A nanobody against a FeoA family protein

The target was a FeoA family protein from Desulfurococcales, one of a family of small proteins associated with ferrous iron uptake.

Target sequence: MPVPLSKLPPGTRAKVVAVLGGRGATRRAMEMGLAPGSEVEVVMVTGGPIIVRVRGSLVAVGRGLAEKVLVEPL

The binder was a nanobody of 123 residues, numbered here sequentially rather than by an antibody scheme.

Starting sequence: QVQLQESGGGLVQAGGSLRLSCAASGQTSRIFAMGWFRQAPGKEREFVALILLRYAYTYYADSVQGRFTISRDNAETTVYLQMNSLKPEDTAVYYCAATLGFSIKKEEDYDYWGQGTQVTVSS

The two are predicted to dock like this:
């Protein structure tokens, strides 16, 4: 069942499914490597951004965007 | 190409229920998401509900959460909107929409549209 990236606990691996948003949110997600089919691992949840690993690199995802990126836990 | 045809609109009293249908035809195997939008007189078209056809994922506008249910027919690409506890504020033309892309909430994300079906909720 897909859920927002913002709801995953640290250590969770997931696959990007869709973006709940317009072209701006989608572009931001794509620029960070959060494209459909991409694997993402949640590394750290802070009071602000969510730190994830995408293709071996750490990326800080703002909470607003993380609430719009739908993922399926692996 | 995808064609969408809505049905099931009409007049209903407040508190009543109505079920809308949207039949998709054409190249339906590539449809990623289908959804419902609505436009009340003098207002912009607004998102109501969506369903991802390959997942058990549904998503609703806050204003209809708990009252409306989107579902699909597994054998055909037909999507339904069950509208319960209807309010006069739900009065609008309801549009079915479909997208092949993974951006799924905004009007601009949807490539194919039905012609709309009128829902009128009287007090």
């Amino acid at each position: 069942m897909p859920v927002p990236l913002s709801k995953l606990p640290p250590g969770t691996r997931a696959k990007v499914v869709a973006v709940l948003g317009g072209r701006g949110a989608t572009r931001r997600a794509m620029e960070m490597g959060l494209a459909p089919g991409s694997e993402v691992e949640v590394v750290m949840v802070t009071g602000g951004p969510i730190i994830v690993r995408v293709r071996g690199s750490l990326v800080a995802v703002g909470r607003g965007l993380a609430e719009k990126v739908l993922v399926e836990p692996l | 190409q995808v064609q969408l045809q809505e049905s099931g609109g009409g007049l209903v009293q407040a508190g009543g229920s109505l079920r809308l249908s949207c039949a998709a035809s054409g190249q339906t195997s590539r449809i990623f998401a289908m959804g419902w939008f609505r436009q009340a007189p003098g207002k912009e078209r607004e998102f109501v509900a969506l369903i991802l056809l390959r997942y058990a994922y549904t998503y609703y506008a806050d204003s209809v959460q708990g009252r409306f249910t989107i579902s699909r027919d597994n054998a055909e690409t037909t999507v339904y909107l069950q509208m319960n506890s209807l309010k006069p504020e739900d009065t609008a033309v309801y549009y079915c929409a479909a997208t092949l892309g993974f951006s799924i909430k905004k009007e601009e994300d949807y490539d194919y549209w039905g012609q709309g079906t009128q829902v009128t909720v009287s007090s």

The site on the target ran along a strand, V16 to V19, through the loop L20 to G22, and into a helix bearing R23, T26, A29 and M30. Target residues L34 to P36, M1, P2, L70 and E72 completed it. Every structure and binding outcome here came from a model, and none was measured. Each mutant was built on the best design so far, which we will call the reference.

We begin with K105->G against the starting reference: the predicted advantage went to the mutant. In the binder's CDR3 loop, the lysine had rested against target L20. Glycine made a backbone-to-backbone hydrogen bond with that residue instead, and binder S103 gained a bond to the backbone of target G21. Shedding the long side chain may have let the loop settle closer. This mutant became the reference.

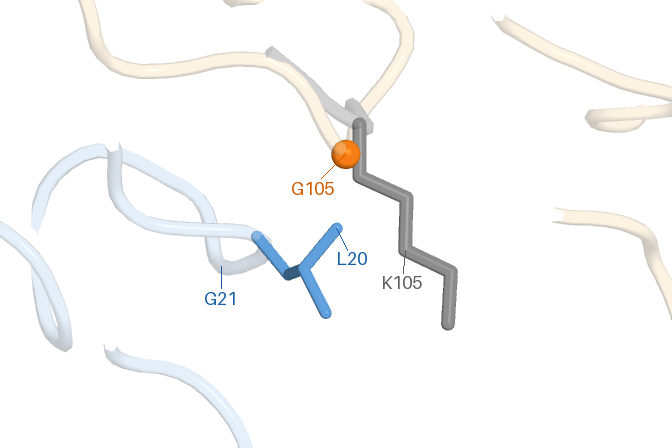
K105->G beside target L20 and G21, with the old side chain gray, the new one orange and target residues blue. Each close-up shows one of several predicted models, with close polar atoms joined by dashes; only those that persist from model to model count as bonds in the text.

Next came F102->L, and its predicted binding was far weaker than that of the reference. This CDR3 phenylalanine had lain against target A18, V19, T26, M30 and P36, with its backbone bonded to V19. With leucine, the binder could not be placed reliably. Presumably this largely hydrophobic patch needed a broader side chain, and phenylalanine stayed.

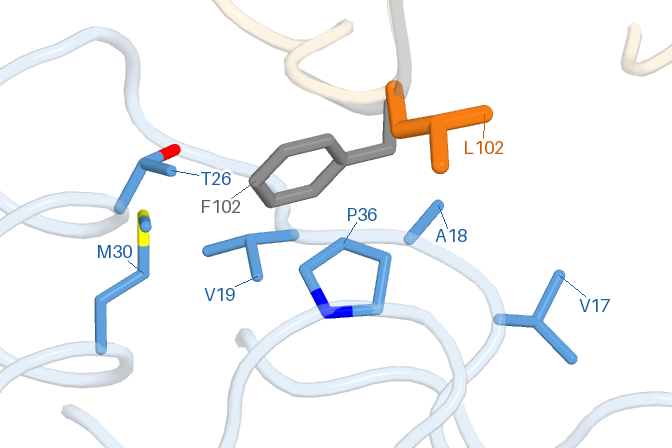
F102->L with target V17, A18, V19, T26, M30 and P36.

With R30->S/F32->L/G105->K, the binder was expected to hold the target less tightly. In CDR1, position 30 made no lasting contact either way, while leucine at 32 only grazed target V17 and A18, which phenylalanine had covered. Restoring lysine at 105 removed the backbone bond to target L20. Either loss could have mattered, and all three mutations were dropped.

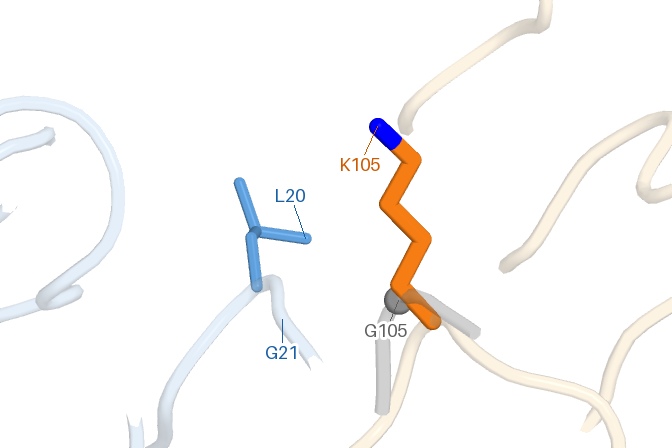
G105->K with target L20 and G21.

Now consider L52->I, which left predicted binding essentially unaffected. This CDR2 leucine had only brushed target V17 and L70, and isoleucine touched those and A18 just as lightly. One marginal hydrophobic contact seems to have replaced another, and the reference kept leucine.

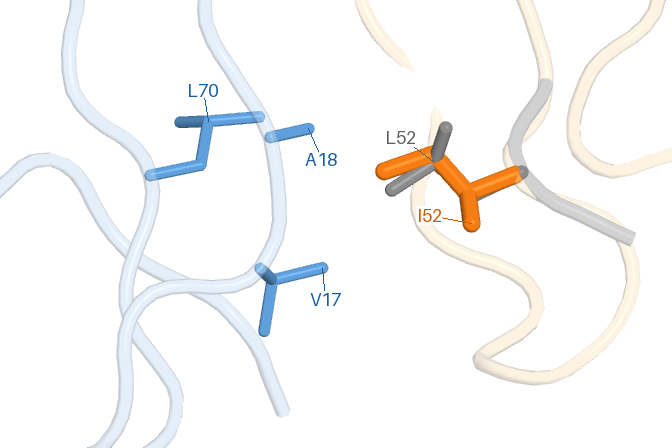
L52->I with target V17, A18 and L70.

Between D109->T and the reference, the prediction favored the mutant. The CDR3 aspartate had hovered near target L20 to R23, whereas threonine sat against G22. Binder G105 switched its backbone bond from target L20 to G21, and binder Y57 reached L20. A neutral side chain may lie more easily against a glycine loop than a charge that prefers water. Threonine was carried forward.

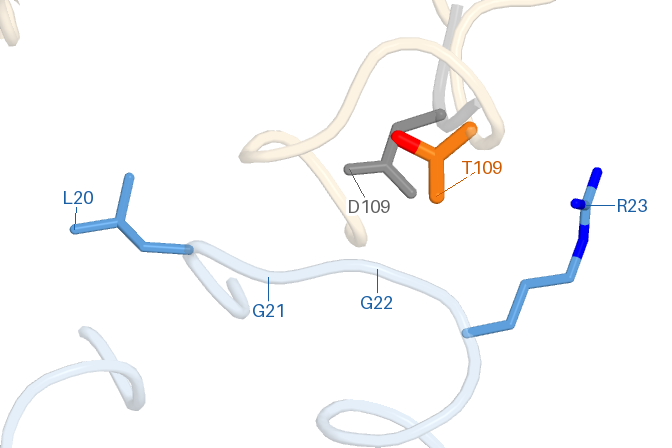
D109->T with target L20, G21, G22 and R23.

For Y55->I/E108->T, computed binding was much weaker than that of the reference. The CDR2 tyrosine had spanned target P2, V17 and E72, but isoleucine reached only P2. In CDR3, E108 had lain along target G22 and R23 and made two hydrogen bonds with R23, which threonine scarcely touched. Two parts of the interface suffered together, so the blame could not be divided. Neither mutation was kept.

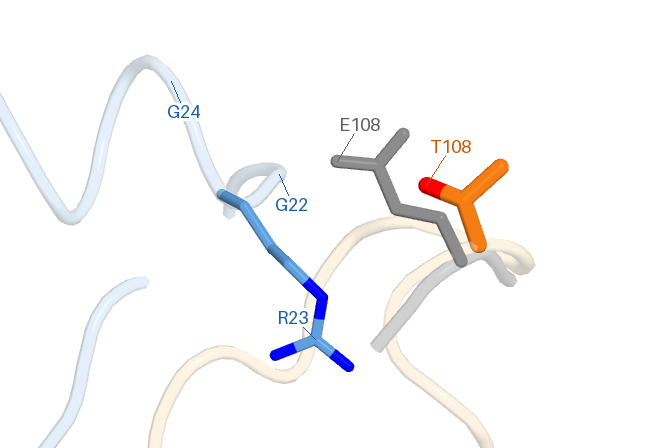
E108->T with target G22, R23 and G24.

With I104->V, the model suggested tighter binding. Valine preserved this CDR3 position's backbone bond to target V19 and its contact with L20, but gave up A18. Binder Y57 also lost touch with target L20. The contacts did not explain the gain, but valine entered the reference.

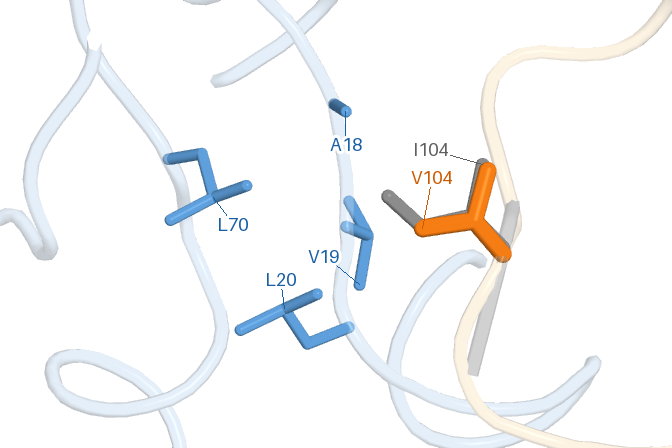
I104->V with target A18, V19, L20 and L70.

Take F102->W/T109->D, which diminished predicted binding. Tryptophan kept the phenylalanine's contacts and added target A35, while aspartate loosened the contact with target G22. Backbone bonds from binder G105 to target G21 and from binder E108 to target R23 disappeared. Undoing the helpful threonine was a plausible cause, though tryptophan's own effect was not isolated. The reference stood.

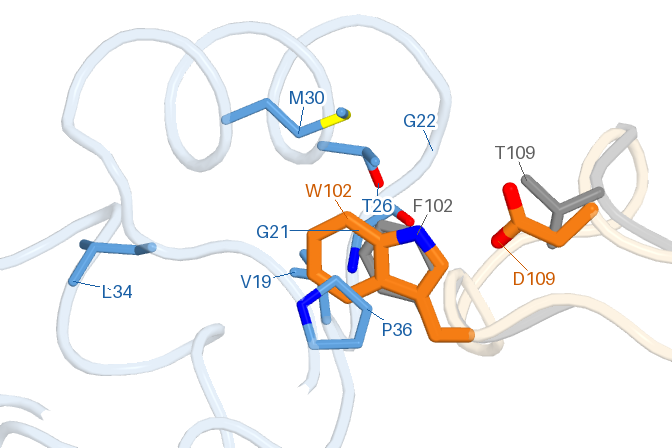
F102->W/T109->D with target V19, G21, G22, T26, M30, L34 and P36.

F102->W/S103->G/E108->D against the reference: the computed advantage lay with the mutant. Tryptophan covered the old patch plus target V16, A29, L34 and A35. Glycine gave up the serine's hydrogen bond to target T26, and aspartate kept both hydrogen bonds with target R23 but lost the glutamate's salt bridge. A flexible glycine next door may have helped seat the larger ring, although no single mutation could claim the credit. All three were carried forward.

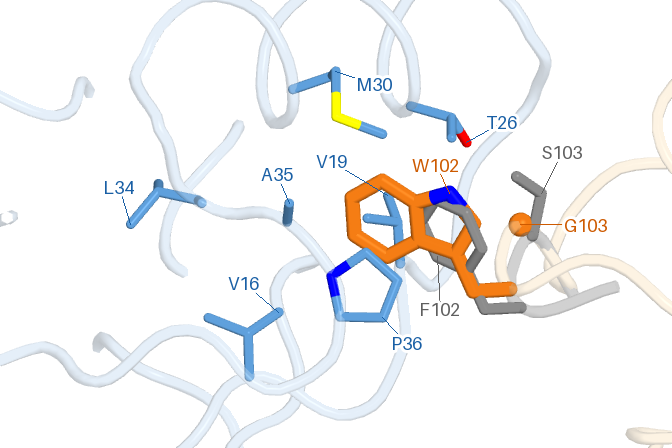
F102->W/S103->G with target V16, V19, T26, M30, L34, A35 and P36.

Then came L52->R, whose modelled binding was far weaker than the reference's. Where leucine had made only glancing contacts, arginine hydrogen-bonded to the backbone of target V17. However, binder F32 lost target V17, and binder W102 lost target V16. Fitting a long, charged side chain into hydrophobic surroundings probably cost more than the bond repaid. Leucine stayed.

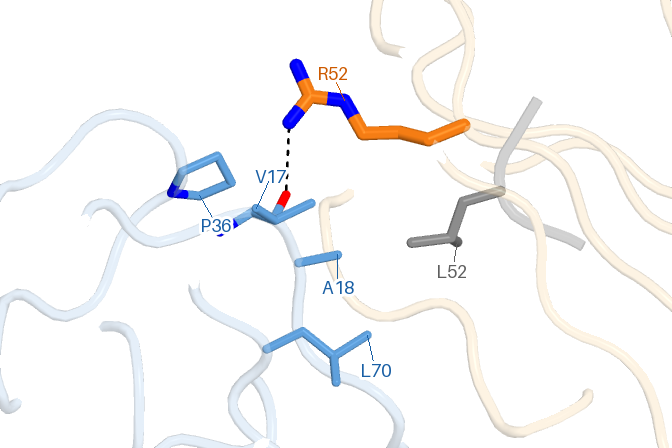
L52->R with target V17, A18, P36 and L70.

With D108->E, the binder was predicted to bind much as before. Both acids lay against target G22 and R23 and made the same hydrogen bonds, although binder T109 lost its contact with R23. Either length apparently served, and aspartate remained.

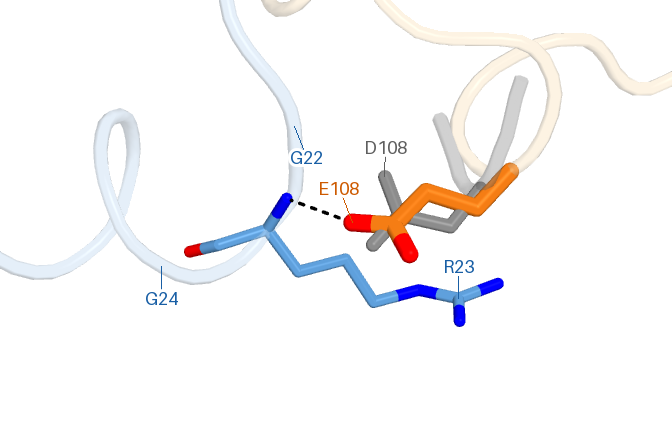
D108->E with target G22, R23 and G24.

We turn to L52->F/G103->A, which sharply reduced predicted binding. The leucine had sat loosely by target V17, A18 and L70, and the glycine by target V19, G21 and T26. The mutant gave no trustworthy bound structure. Both mutations added bulk, so crowding at either position was possible, and both were discarded.

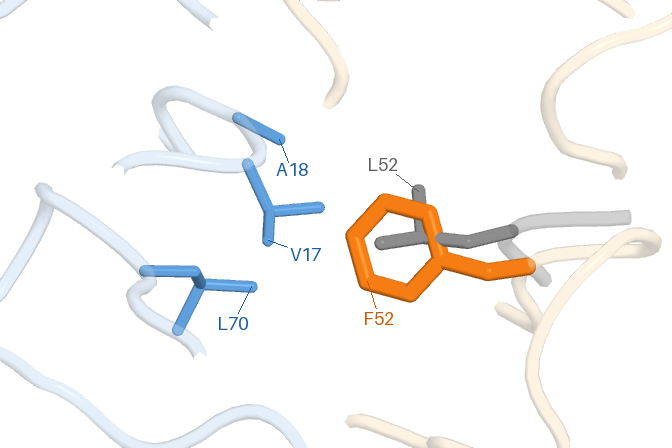
L52->F with target V17, A18 and L70.

L52->M against the reference was a predicted tie. The flexible methionine made fuller contact than leucine, reaching target P2, A18 and L70, but binder F32 lost target V17. Gain and loss may have cancelled, and the reference was unchanged.

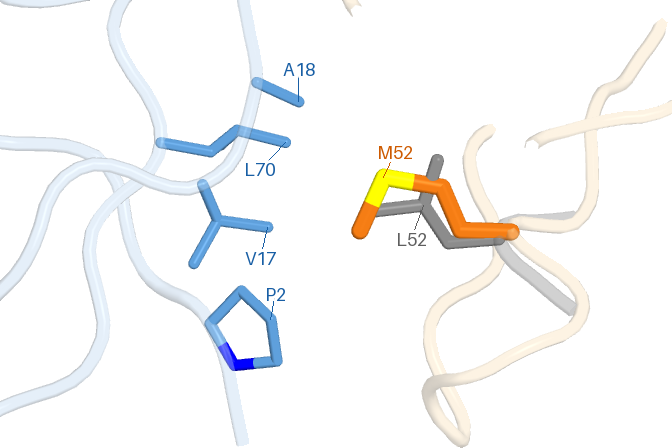
L52->M with target P2, V17, A18 and L70.

For Y57->F/G105->T, computed binding was stronger than that of the reference. In CDR2, phenylalanine kept target P2 and L70 and exchanged L20 for M1. Threonine retained the backbone bond to target G21, leaned on L20, and added hydrogen bonds to the backbones of both. Binder V104 also gained a backbone bond to G21. A short side chain with a hydroxyl seemed well suited to this exposed backbone, though the two mutations were not separated. Both were kept.

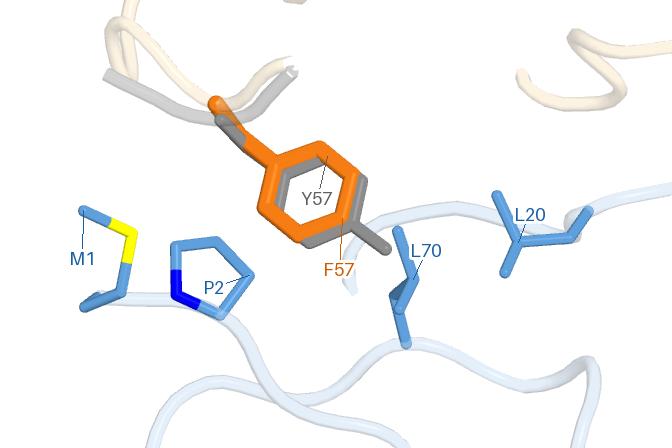
Y57->F with target M1, P2, L20 and L70.

With D108->F, the binder was expected to bind far less tightly. Aspartate had nestled against target G22 and R23, hydrogen-bonding with the latter, and no dependable complex emerged without it. A bulky ring with no polar group was probably a poor match for the start of this helix. Aspartate stayed.

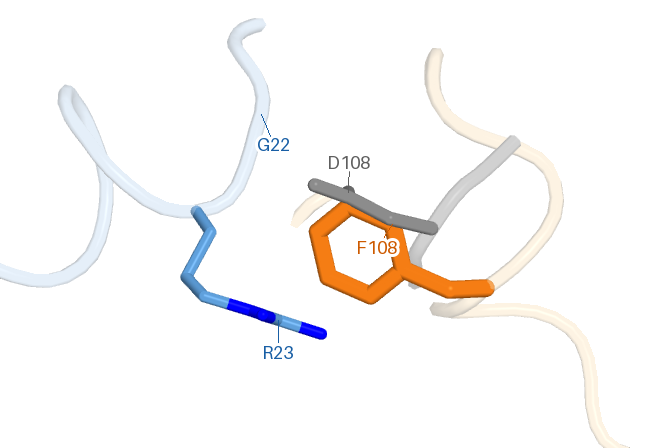
D108->F with target G22 and R23.

Consider Y55->R, under which predicted binding hardly changed. Arginine covered target P2, V17 and E72 as tyrosine had, and added a salt bridge to E72. Salt bridges exposed to water often yield little, which may have been the case here. The reference retained tyrosine.

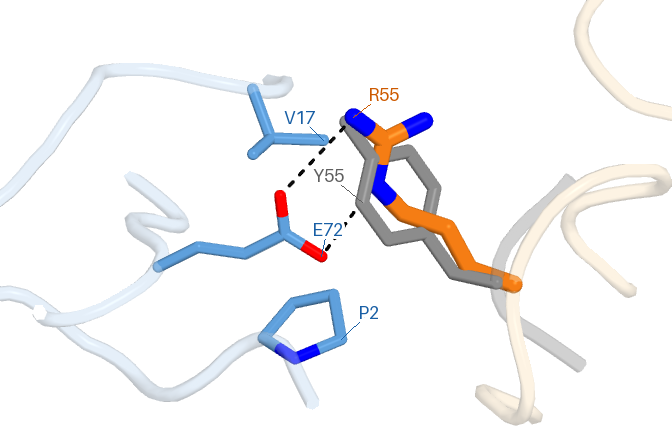
Y55->R with target P2, V17 and E72.

F32->I and the reference came out level in predicted binding. Isoleucine lost the ring's contacts with target V17 and A18, and binder T105 lost its hydrogen bond to target L20. Binder L52 closed onto target A18, perhaps compensating. Phenylalanine remained.

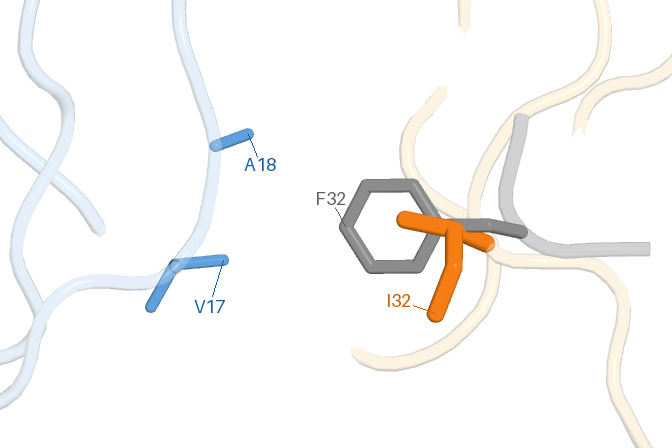
F32->I with target V17 and A18.

For V104->I, modelled binding was on par with the reference. Isoleucine kept the backbone bonds to target V19 and G21 and regained contact with A18, while binder T105 lost its hydrogen bond to target L20. Valine's earlier advantage therefore seemed to depend on its neighbors. Valine stayed.

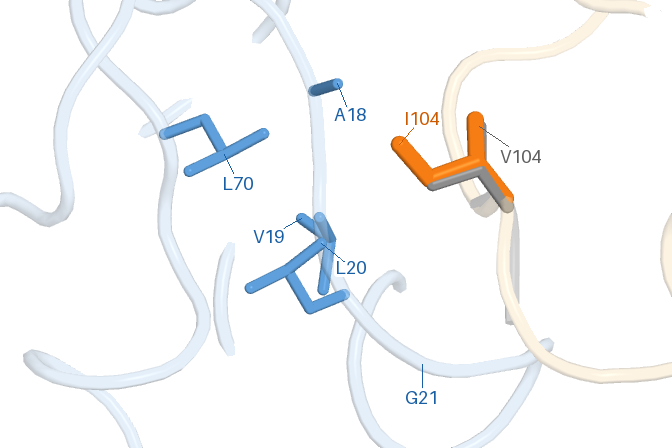
V104->I with target A18, V19, L20, G21 and L70.

The best design overall carried Y57->F/F102->W/S103->G/I104->V/K105->T/E108->D/D109->T. It was predicted to bind far better than the starting nanobody, through a confidently modelled interface.

Final sequence: QVQLQESGGGLVQAGGSLRLSCAASGQTSRIFAMGWFRQAPGKEREFVALILLRYAFTYYADSVQGRFTISRDNAETTVYLQMNSLKPEDTAVYYCAATLGWGVTKEDTYDYWGQGTQVTVSS

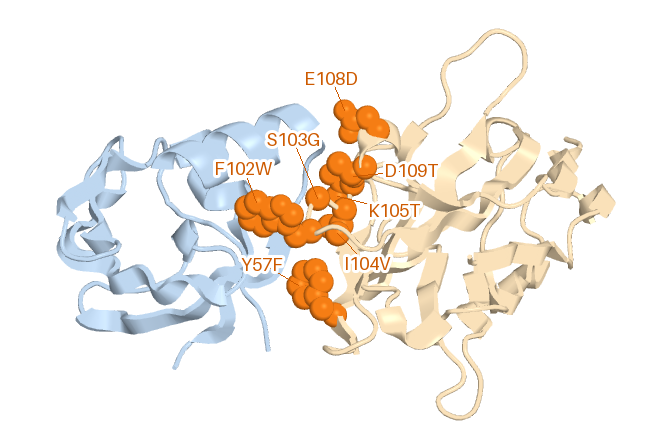
The whole final complex, with the target pale blue, the binder pale orange and the side chains that differ from the start as orange spheres.

So what did this target want from a binder? The predictions favored a CDR3 that followed the target's backbone from V19 to R23 with a run of hydrogen bonds. They favored a large aromatic at binder position 102 for the hydrophobic patch around target V19, M30 and P36, and the best design had tryptophan there with glycine at 103. Further along the binder, they preferred valine or isoleucine at 104, threonine or glycine over lysine at 105, either acid at 108 facing target R23, and threonine over aspartate at 109.

Support came from the binder's CDR2, with an aromatic at 57 against target P2 and L70, tyrosine or arginine at 55, and leucine, isoleucine or methionine at 52. Binder Y59 and K106 also made contact but were never varied. The clearest things to avoid, by these predictions, were leucine at 102, phenylalanine at 108, arginine at 52, and added bulk at 52 and 103 together.